A surface that mixes nonpolar and charged side chains poses a double problem: a binder must shield the first kind from water without stranding the second away from a partner. The site considered here, on the DNA topology modulation protein FlaR from Listeria kieliensis, is such a surface, built from helices, strands and a short loop. The binder is an antibody Fv. All structures and effects on binding that follow are inferred by computation, and none has been observed.

Target sequence: MMKIWMIGSVASGKTTLARKWQQELGIPYFELDIFVHGPKEDRFKRSKKEQWHEIKEMDKAGNWIVEGTYRESYHDLFRLADWVIFLDPPLALRKKRIWRRYLKQKWGLEKSHYSSNLKMLQAMYRWTKAFEKNRPAFLEMLERDSNHYICIQDETELEPLLEHLKDSLSKKMTEKD

Starting Fv: VH: QVQLVQSGAEVKKPGSSVKVSCKASGGTISSSRFSWVRQAPGQGLEWMGWINSSIGTTNYAQKFQGRVIITADESSNTAYMELNSLKSEDTAVYYCAKNVPDTIRGLNIYGNPGKIIWGQGTMVTVSS VL: DIVLTQTPLSLPVSLGDQASISCRSSQSLLSSSGITRLHWYLQKPGQSPKLLIYKVSNRASGVPDRFSGSGSGTDFTLKISRVEAEDLGVYFCSQDDEDLRVTFGAGTKLELK

Predicted complex (target, then binder):
Amino acid sequence: MMKIWMIGSVASGKTTLARKWQQELGIPYFELDIFVHGPKEDRFKRSKKEQWHEIKEMDKAGNWIVEGTYRESYHDLFRLADWVIFLDPPLALRKKRIWRRYLKQKWGLEKSHYSSNLKMLQAMYRWTKAFEKNRPAFLEMLERDSNHYICIQDETELEPLLEHLKDSLSKKMTEKD
Amino acid sequence: QVQLVQSGAEVKKPGSSVKVSCKASGGTISSSRFSWVRQAPGQGLEWMGWINSSIGTTNYAQKFQGRVIITADESSNTAYMELNSLKSEDTAVYYCAKNVPDTIRGLNIYGNPGKIIWGQGTMVTVSS
Amino acid sequence: DIVLTQTPLSLPVSLGDQASISCRSSQSLLSSSGITRLHWYLQKPGQSPKLLIYKVSNRASGVPDRFSGSGSGTDFTLKISRVEAEDLGVYFCSQDDEDLRVTFGAGTKLELK
């Protein structure tokens, strides 16, 4: 079973990693933010029950990668995930990425569903600060509630796991054939 | 490889205190839980409490509440268990235990309780 | 606190026998996250305990596949498909709750007839 939750703060690189792994493993990729708000930026936040319905629909795929920050509304996702990957690059690097993302969006160099105004930049730094304040409780939750978890600072550290999972998929495809 | 080395055996009088040390060394050492478990001669295992050395929080078994103090020194990777107001019933082997990560091709994998390492035990004898 | 009751307390066997050890908890061990933290240890004379099975059915690293765990809710079983001399000793079940408080069963002594 290959049910993977890639988790991290804003600008941790989780989206980039999830898309790479989708391509390399050939399994479905999902964004938790879309389950929370739907495909359109202007939609109202879904209820906990509605979010859980979307997650159960995702789980019908059998194997999946989902990425997103932690929210209490889908805490039960820990029951489904075989692997939780906490992507935790250094704080200074995450702050730099937030700033670069703001600059790219301001110059029209990157797609974005968020305003590139100063208000959004300030929100991203606030979210980063809040995450660091709650880090001890978050790590305790991973220890308590995840089946298996991995903490990494750089996505290249995951190459051994990616190779291991590829080997597992090759074995299953051979056995089916 | 991570090893847990405990302080040596002690003989104590009733009413006194004992402080047992447990030093973690070698391998990957994390700021994770140190647990203390005792075993009276011919008896089963009895959990005493733990400390999360990175946060400093502790949790004690109800039986030992008020008598046990578990501390840690992060700089030396050492945990301590102090048991006060000793009685003859406290005669036991005292173990420390610590979760360490498992590995896949060198990558650390965490999960409770993935891989547990136990100290060698410390015999504490309480006699008049 | 959660009480774990092991049966039997003593299990005489011959080498090559199948052995089965039961652990029953005073309340369900199913956590709010759907994880059951019920574990099995083996302690040989003069040694520290060694983890065999974690979270009901997962074998710890280096544990032979003749050891298996099963169960749910309040009833759990450790099975040894073919007992070997190195398997003799005392087996303990253990649980940790959502506050990570730990309890142990009283132990089951696996010994030769």

Residues are numbered sequentially along each chain, without an antibody numbering scheme. At the outset, heavy-chain CDR-H3 lies against the target's Trp83, His148 to Ile150, Leu161 and His164, while the light chain meets target residues Arg144 to Asn147. Each design is compared with the working design, the best so far, and replaces it only by ranking higher.

The first design changes heavy-chain Ile109 to Thr and light-chain Tyr54 to Trp, and it ranks lower. Ile109, in CDR-H3, packs against the target's Trp83, His148 and Ile150, whereas the framework residue Tyr54 only grazes target His148. The variant has no reliable pose. Threonine may cover this largely nonpolar patch poorly, although the bulkier tryptophan could also contribute.

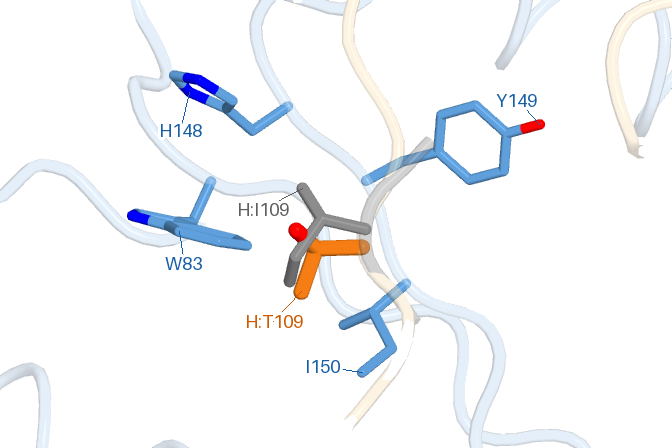
Heavy-chain Ile109 to Thr near target Trp83, His148 and Ile150, with the old side chain gray, the new one orange and target residues blue. Dashes in these pictures mark polar contacts in a single prediction; the description keeps to bonds found in a majority of the models.

Changing heavy-chain Ile55 to Ala and Arg105 to Pro gives a design that ranks lower. Ile55, in CDR-H2, rests on target Pro136, and Arg105, in CDR-H3, lies against target His164 and forms a salt bridge with Asp167. No dependable complex is predicted. Alanine offers less surface, and proline restricts the backbone, so either could be responsible.

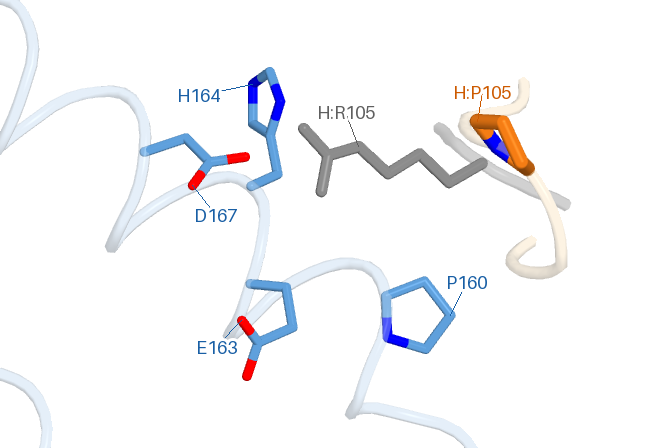
Heavy-chain Arg105 to Pro beside target His164 and Asp167.

With heavy-chain Ile109 to Pro and light-chain Ser33 to Gly, the design ranks far lower. Its position on the target is uncertain. Proline may distort CDR-H3 where isoleucine covers target Trp83 and Ile150, while glycine lacks the hydroxyl with which Ser33, in CDR-L1, hydrogen-bonds to target Asp145.

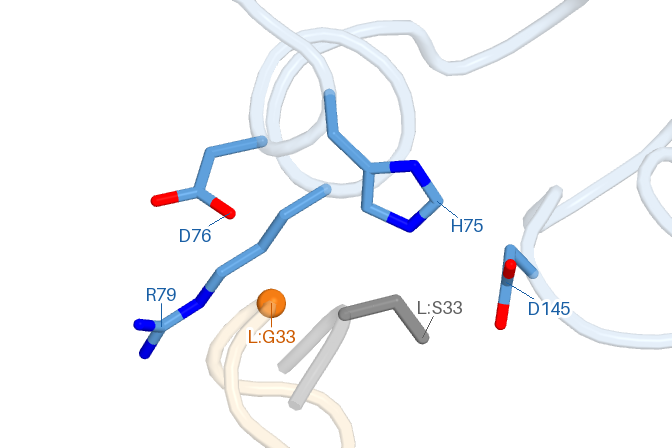
Light-chain Ser33 to Gly with target Asp76, Arg79 and Asp145.

Heavy-chain Ser54 to Asn, together with heavy-chain Arg105 to Pro, ranks lower. Ser54, in CDR-H2, has no steady contact to lose, and the variant cannot be placed with confidence. Proline at 105 now appears in two lower-ranking designs, which casts suspicion on it without isolating its effect.

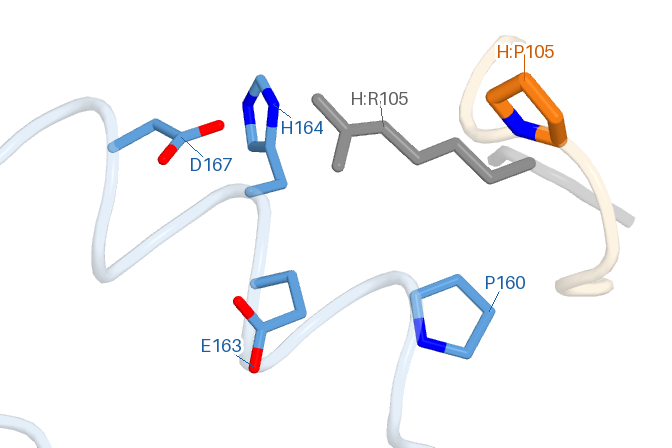
Heavy-chain Arg105 to Pro with target Pro160, His164 and Asp167.

A design carrying heavy-chain Arg105 to Asp and light-chain Glu98 to Asp ranks about the same, so it is not kept. Asp105 trades target His164 and the Asp167 salt bridge for packing on Pro160. Heavy-chain Ile104 leaves target Trp83 and gains Pro160, and heavy-chain Leu107 gains target Leu158. In CDR-L3, either acid at 98 merely brushes target Arg144. The salt bridge therefore seems dispensable, perhaps because the loop finds other packing.

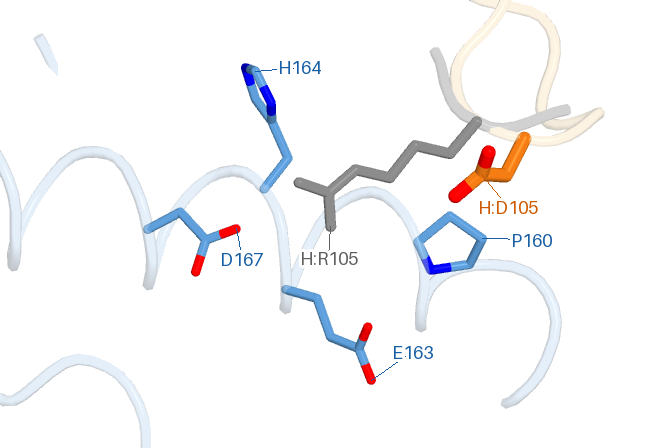
Heavy-chain Arg105 to Asp near target Pro160, His164 and Asp167.

When heavy-chain Asn99 to Tyr is combined with heavy-chain Gly111 to Asp, the design ranks far lower. Both original CDR-H3 residues lightly touch target Glu143, and Gly111 also approaches Asn147 and Tyr149. No trustworthy pose emerges. Added bulk may crowd the loop, or the new carboxylate may be repelled by Glu143.

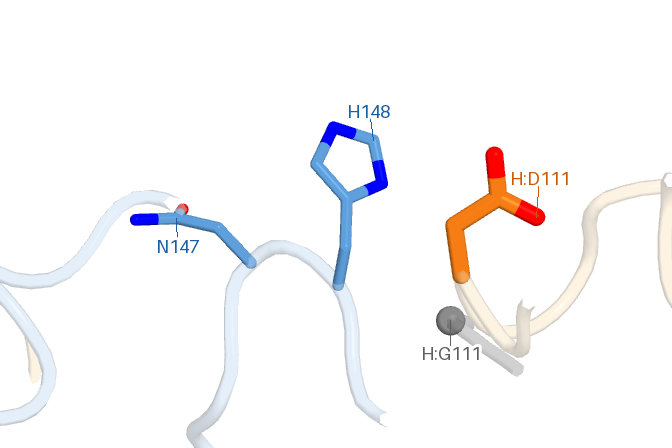
Heavy-chain Gly111 to Asp beside target Asn147 and His148.

Light-chain Ser32 to Asp and Ile35 to Ala, both in CDR-L1, leave the ranking essentially unchanged, and the working design stands. Position 32 stays marginal, near target Asp76. Ala35 gives up the isoleucine's packing on target Asp145 and Ser146, and light-chain Ser33 and Lys55 lose their hydrogen bonds to those same residues, respectively. These contacts appear to contribute little to predicted binding.

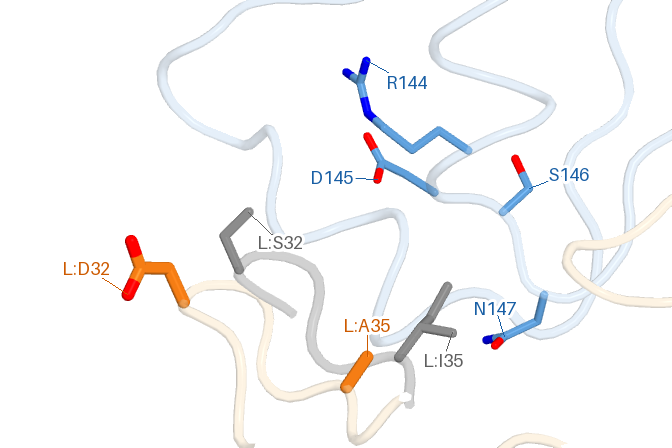
Light-chain Ile35 to Ala and Ser32 to Asp, with target Arg144 through Asn147.

The design with heavy-chain Arg105 to Lys and Ile109 to Leu ranks lower. Both substitutions are conservative, yet the prediction no longer settles on a pose. Since position 105 can accept even a charge reversal, the likelier cause is leucine, whose different branching may fit poorly among target Trp83, His148 and Ile150.

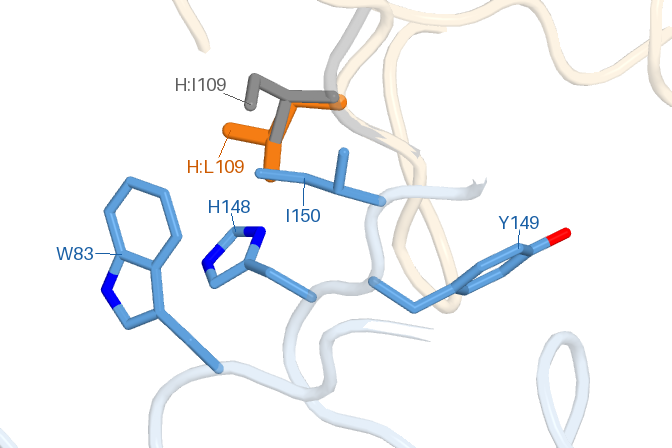
Heavy-chain Ile109 to Leu among target Trp83, His148 and Ile150.

Substituting light-chain Ser32 to Glu and Tyr54 to His produces a lower ranking. Glu32 only skims target Asp76, and His54 loses the faint contact with target His148. Light-chain Ser33 and Lys55 lose hydrogen bonds to target Asp145 and Ser146, while the backbone of light-chain Glu98 gains one to target Arg144. Similar losses are tolerated in the Asp32 and Ala35 design, so the contacts do not explain this result.

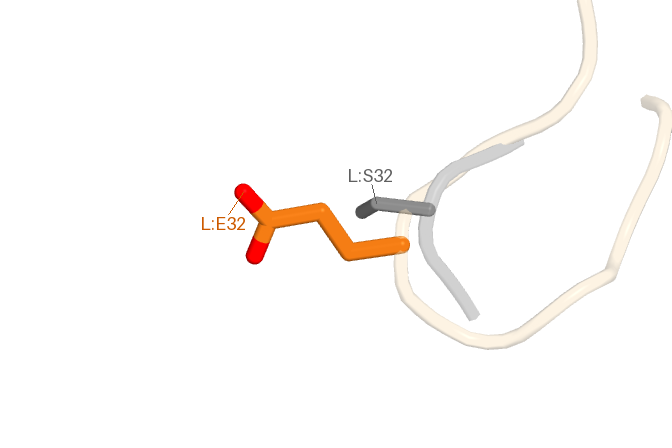
Light-chain Ser32 to Glu, with no target residue close enough to be drawn.

Heavy-chain Thr57 to Lys with light-chain Ser32 to Gly ranks higher and becomes the working design. Thr57, in CDR-H2, has no steady partner, but the longer, positive lysine forms a salt bridge with target Glu140. Nearby, heavy-chain Ile55 adds packing on target Leu139. Gly32 still only brushes target Asp76. The new charge pair is a plausible explanation, though glycine's share cannot be separated.

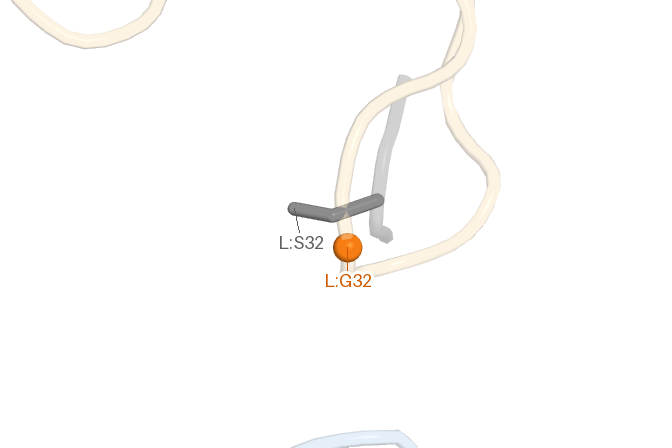
Light-chain Ser32 to Gly, with no target residue near enough to show.

Introducing heavy-chain Leu107 to His and light-chain Ser31 to Ala makes the design rank far lower. Leu107, in CDR-H3, packs on target Ile150 and Leu161, while Ser31, in CDR-L1, hardly meets target Asp145. The variant has no convincing placement. A polar imidazole is probably a poor partner for those aliphatic side chains.

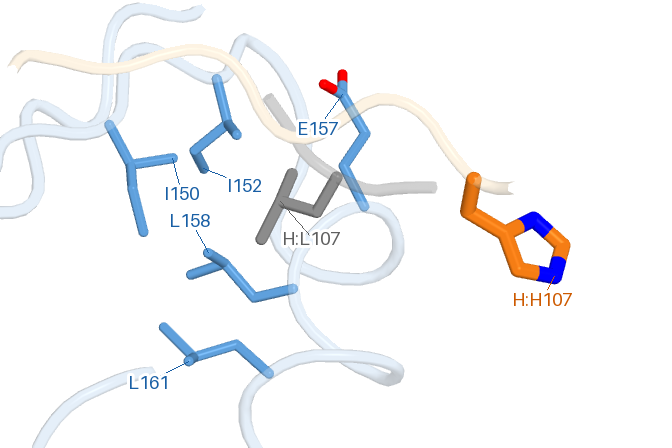
Heavy-chain Leu107 to His, laid onto the earlier design's pose, near target Ile150, Leu158 and Leu161.

A design with heavy-chain Ile104 to Phe and Tyr110 to Trp ranks far lower. Phe104 keeps target His164 but loses Trp83. Trp110 preserves the tyrosine's packing and backbone-to-backbone hydrogen bond with target Tyr149. Between them, heavy-chain Leu107 loses target Ile150 and meets Glu157 instead. The larger rings may displace CDR-H3 from its nonpolar seat.

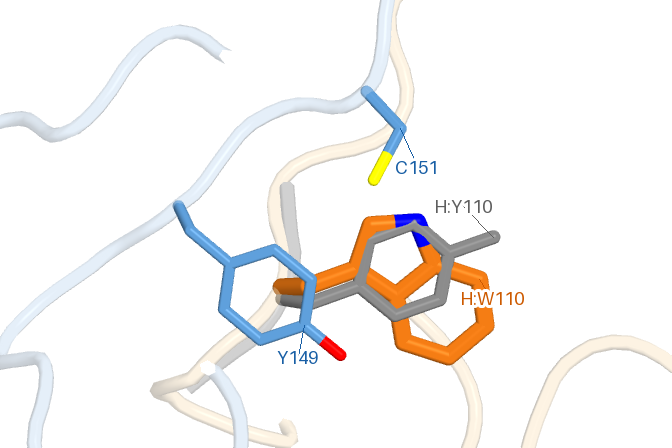
Heavy-chain Tyr110 to Trp beside target Tyr149 and Cys151.

Pairing heavy-chain Ile55 to Arg with light-chain Ile35 to Arg yields a design that ranks lower. Arg55 abandons target Pro136 and Leu139 and scarcely reaches Glu140. Arg35 trades packing on target Asp145 and Ser146 for Asn147, and hydrogen-bonds to the backbone of Phe78, Ala81 and Asp145. Light-chain Leu100 loses its contact with target Arg144. The new hydrogen bonds, which must compete with water, apparently do not repay the lost packing.

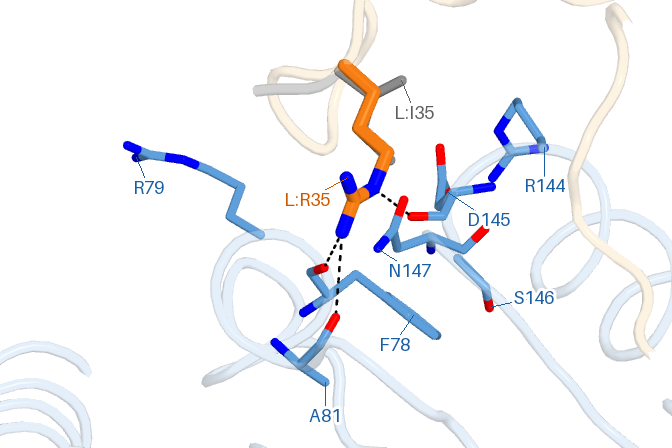
Light-chain Ile35 to Arg with target Phe78, Ala81, Asp145 and Asn147.

Heavy-chain Ser32 to Gly and Gly111 to Ala together rank higher, and both are carried forward. Position 32, in CDR-H1, has no steady contact before or after. Ala111 lightly touches target Asn147 and His148 in place of Asn147 and Tyr149, and light-chain Lys55 loses its hydrogen bond to the target Asn147 backbone. The contacts do not account for the gain, which may reflect loop conformation.

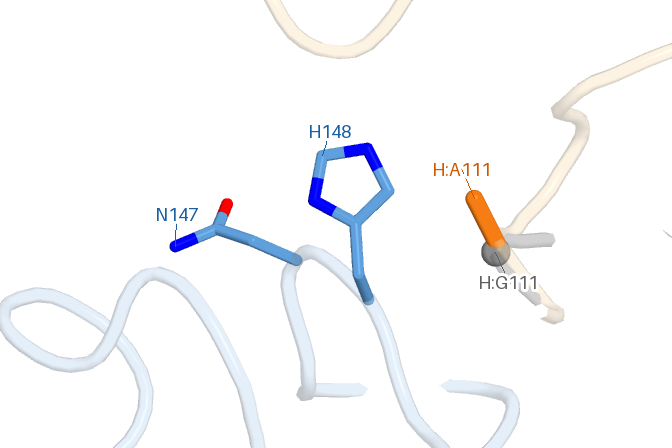
Heavy-chain Gly111 to Ala beside target Asn147 and His148.

With light-chain Glu98 to Asn and Asp99 to Ser, the design ranks higher and takes over as the working design. By this stage Glu98 forms a salt bridge with target Arg144 but also lies near the like charge of Asp145. Neutral Asn98 hydrogen-bonds to Arg144 through its own backbone, and Ser99 grazes target Glu140, where Asp99 has no steady contact. Light-chain Ser33 gains a backbone hydrogen bond to target Arg79, and light-chain Leu100 gains packing on target Glu143. Removing negative charge from CDR-L3 probably eases repulsion from this acidic stretch.

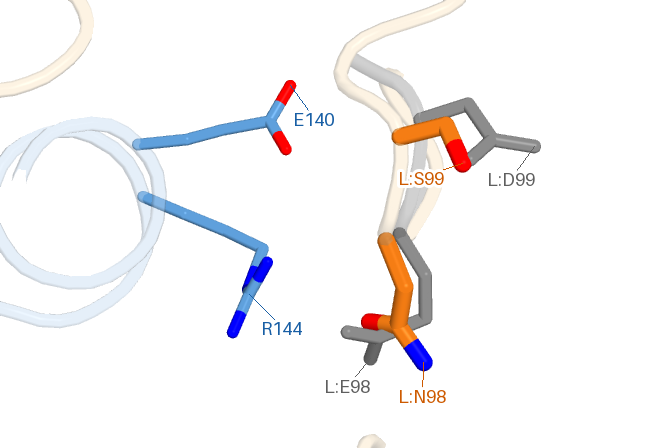
Light-chain Glu98 to Asn and Asp99 to Ser near target Glu140 and Arg144.

Changing heavy-chain Arg105 to Ile and Tyr110 to Asp gives a far lower ranking. In the working design, Arg105 now rests on target Pro160, and Tyr110 both packs on and pairs its backbone with target Tyr149. No reliable pose remains. Aspartate cannot replace the aromatic ring and adds charge beside a strand, although the branched isoleucine may also disturb the loop.

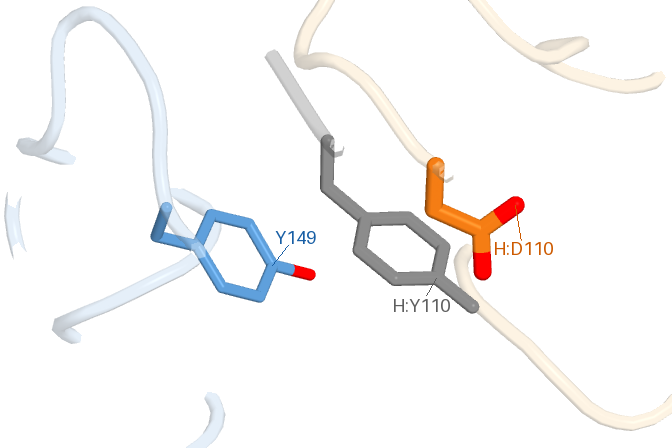
Heavy-chain Tyr110 to Asp, laid onto the earlier design's pose, beside target Tyr149.

The best design overall thus carries heavy-chain Gly32, Lys57 and Ala111 with light-chain Gly32, Asn98 and Ser99. It ranks far higher than the starting Fv, and its interface is predicted with confidence.

Final Fv: VH: QVQLVQSGAEVKKPGSSVKVSCKASGGTISSGRFSWVRQAPGQGLEWMGWINSSIGKTNYAQKFQGRVIITADESSNTAYMELNSLKSEDTAVYYCAKNVPDTIRGLNIYANPGKIIWGQGTMVTVSS VL: DIVLTQTPLSLPVSLGDQASISCRSSQSLLSGSGITRLHWYLQKPGQSPKLLIYKVSNRASGVPDRFSGSGSGTDFTLKISRVEAEDLGVYFCSQDDNSLRVTFGAGTKLELK

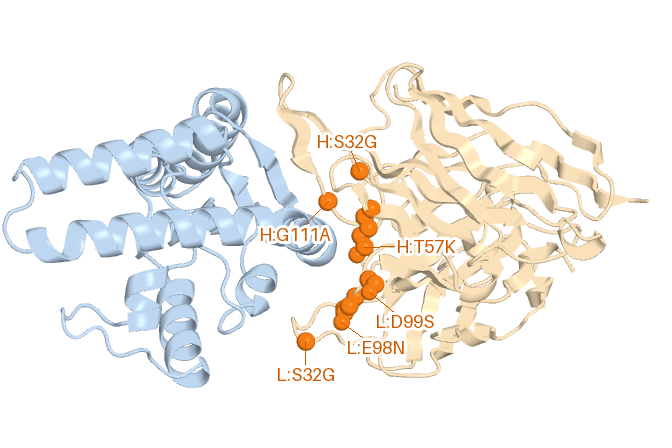
The whole final complex, with the target pale blue, the binder pale orange and side chains that differ from the start as orange spheres.

The predictions favor an aliphatic CDR-H3 on this target's nonpolar patch: heavy-chain Ile109 against target Trp83, His148 and Ile150, heavy-chain Leu107 against target Ile150, Leu158 and Leu161, and heavy-chain Ile104 against target Pro160 and His164. Heavy-chain Tyr110 adds a ring and backbone pairing at target Tyr149, and heavy-chain Ile55 covers target Leu139.

Around the target's acidic residues, the predictions favor positive or neutral partners. Heavy-chain Lys57 pairs with target Glu140, heavy-chain Arg33 and Asn52 with target Glu143, and light-chain Arg37 with target Asp145, while light-chain positions 98 and 99 do better uncharged. Because substitutions come in pairs, individual assignments remain inferences. The changes to avoid, on these predictions, are proline in CDR-H3, polar or reshaped side chains on the nonpolar patch, anything much larger than alanine at heavy-chain position 111, and hydrogen bonds gained at the cost of packing.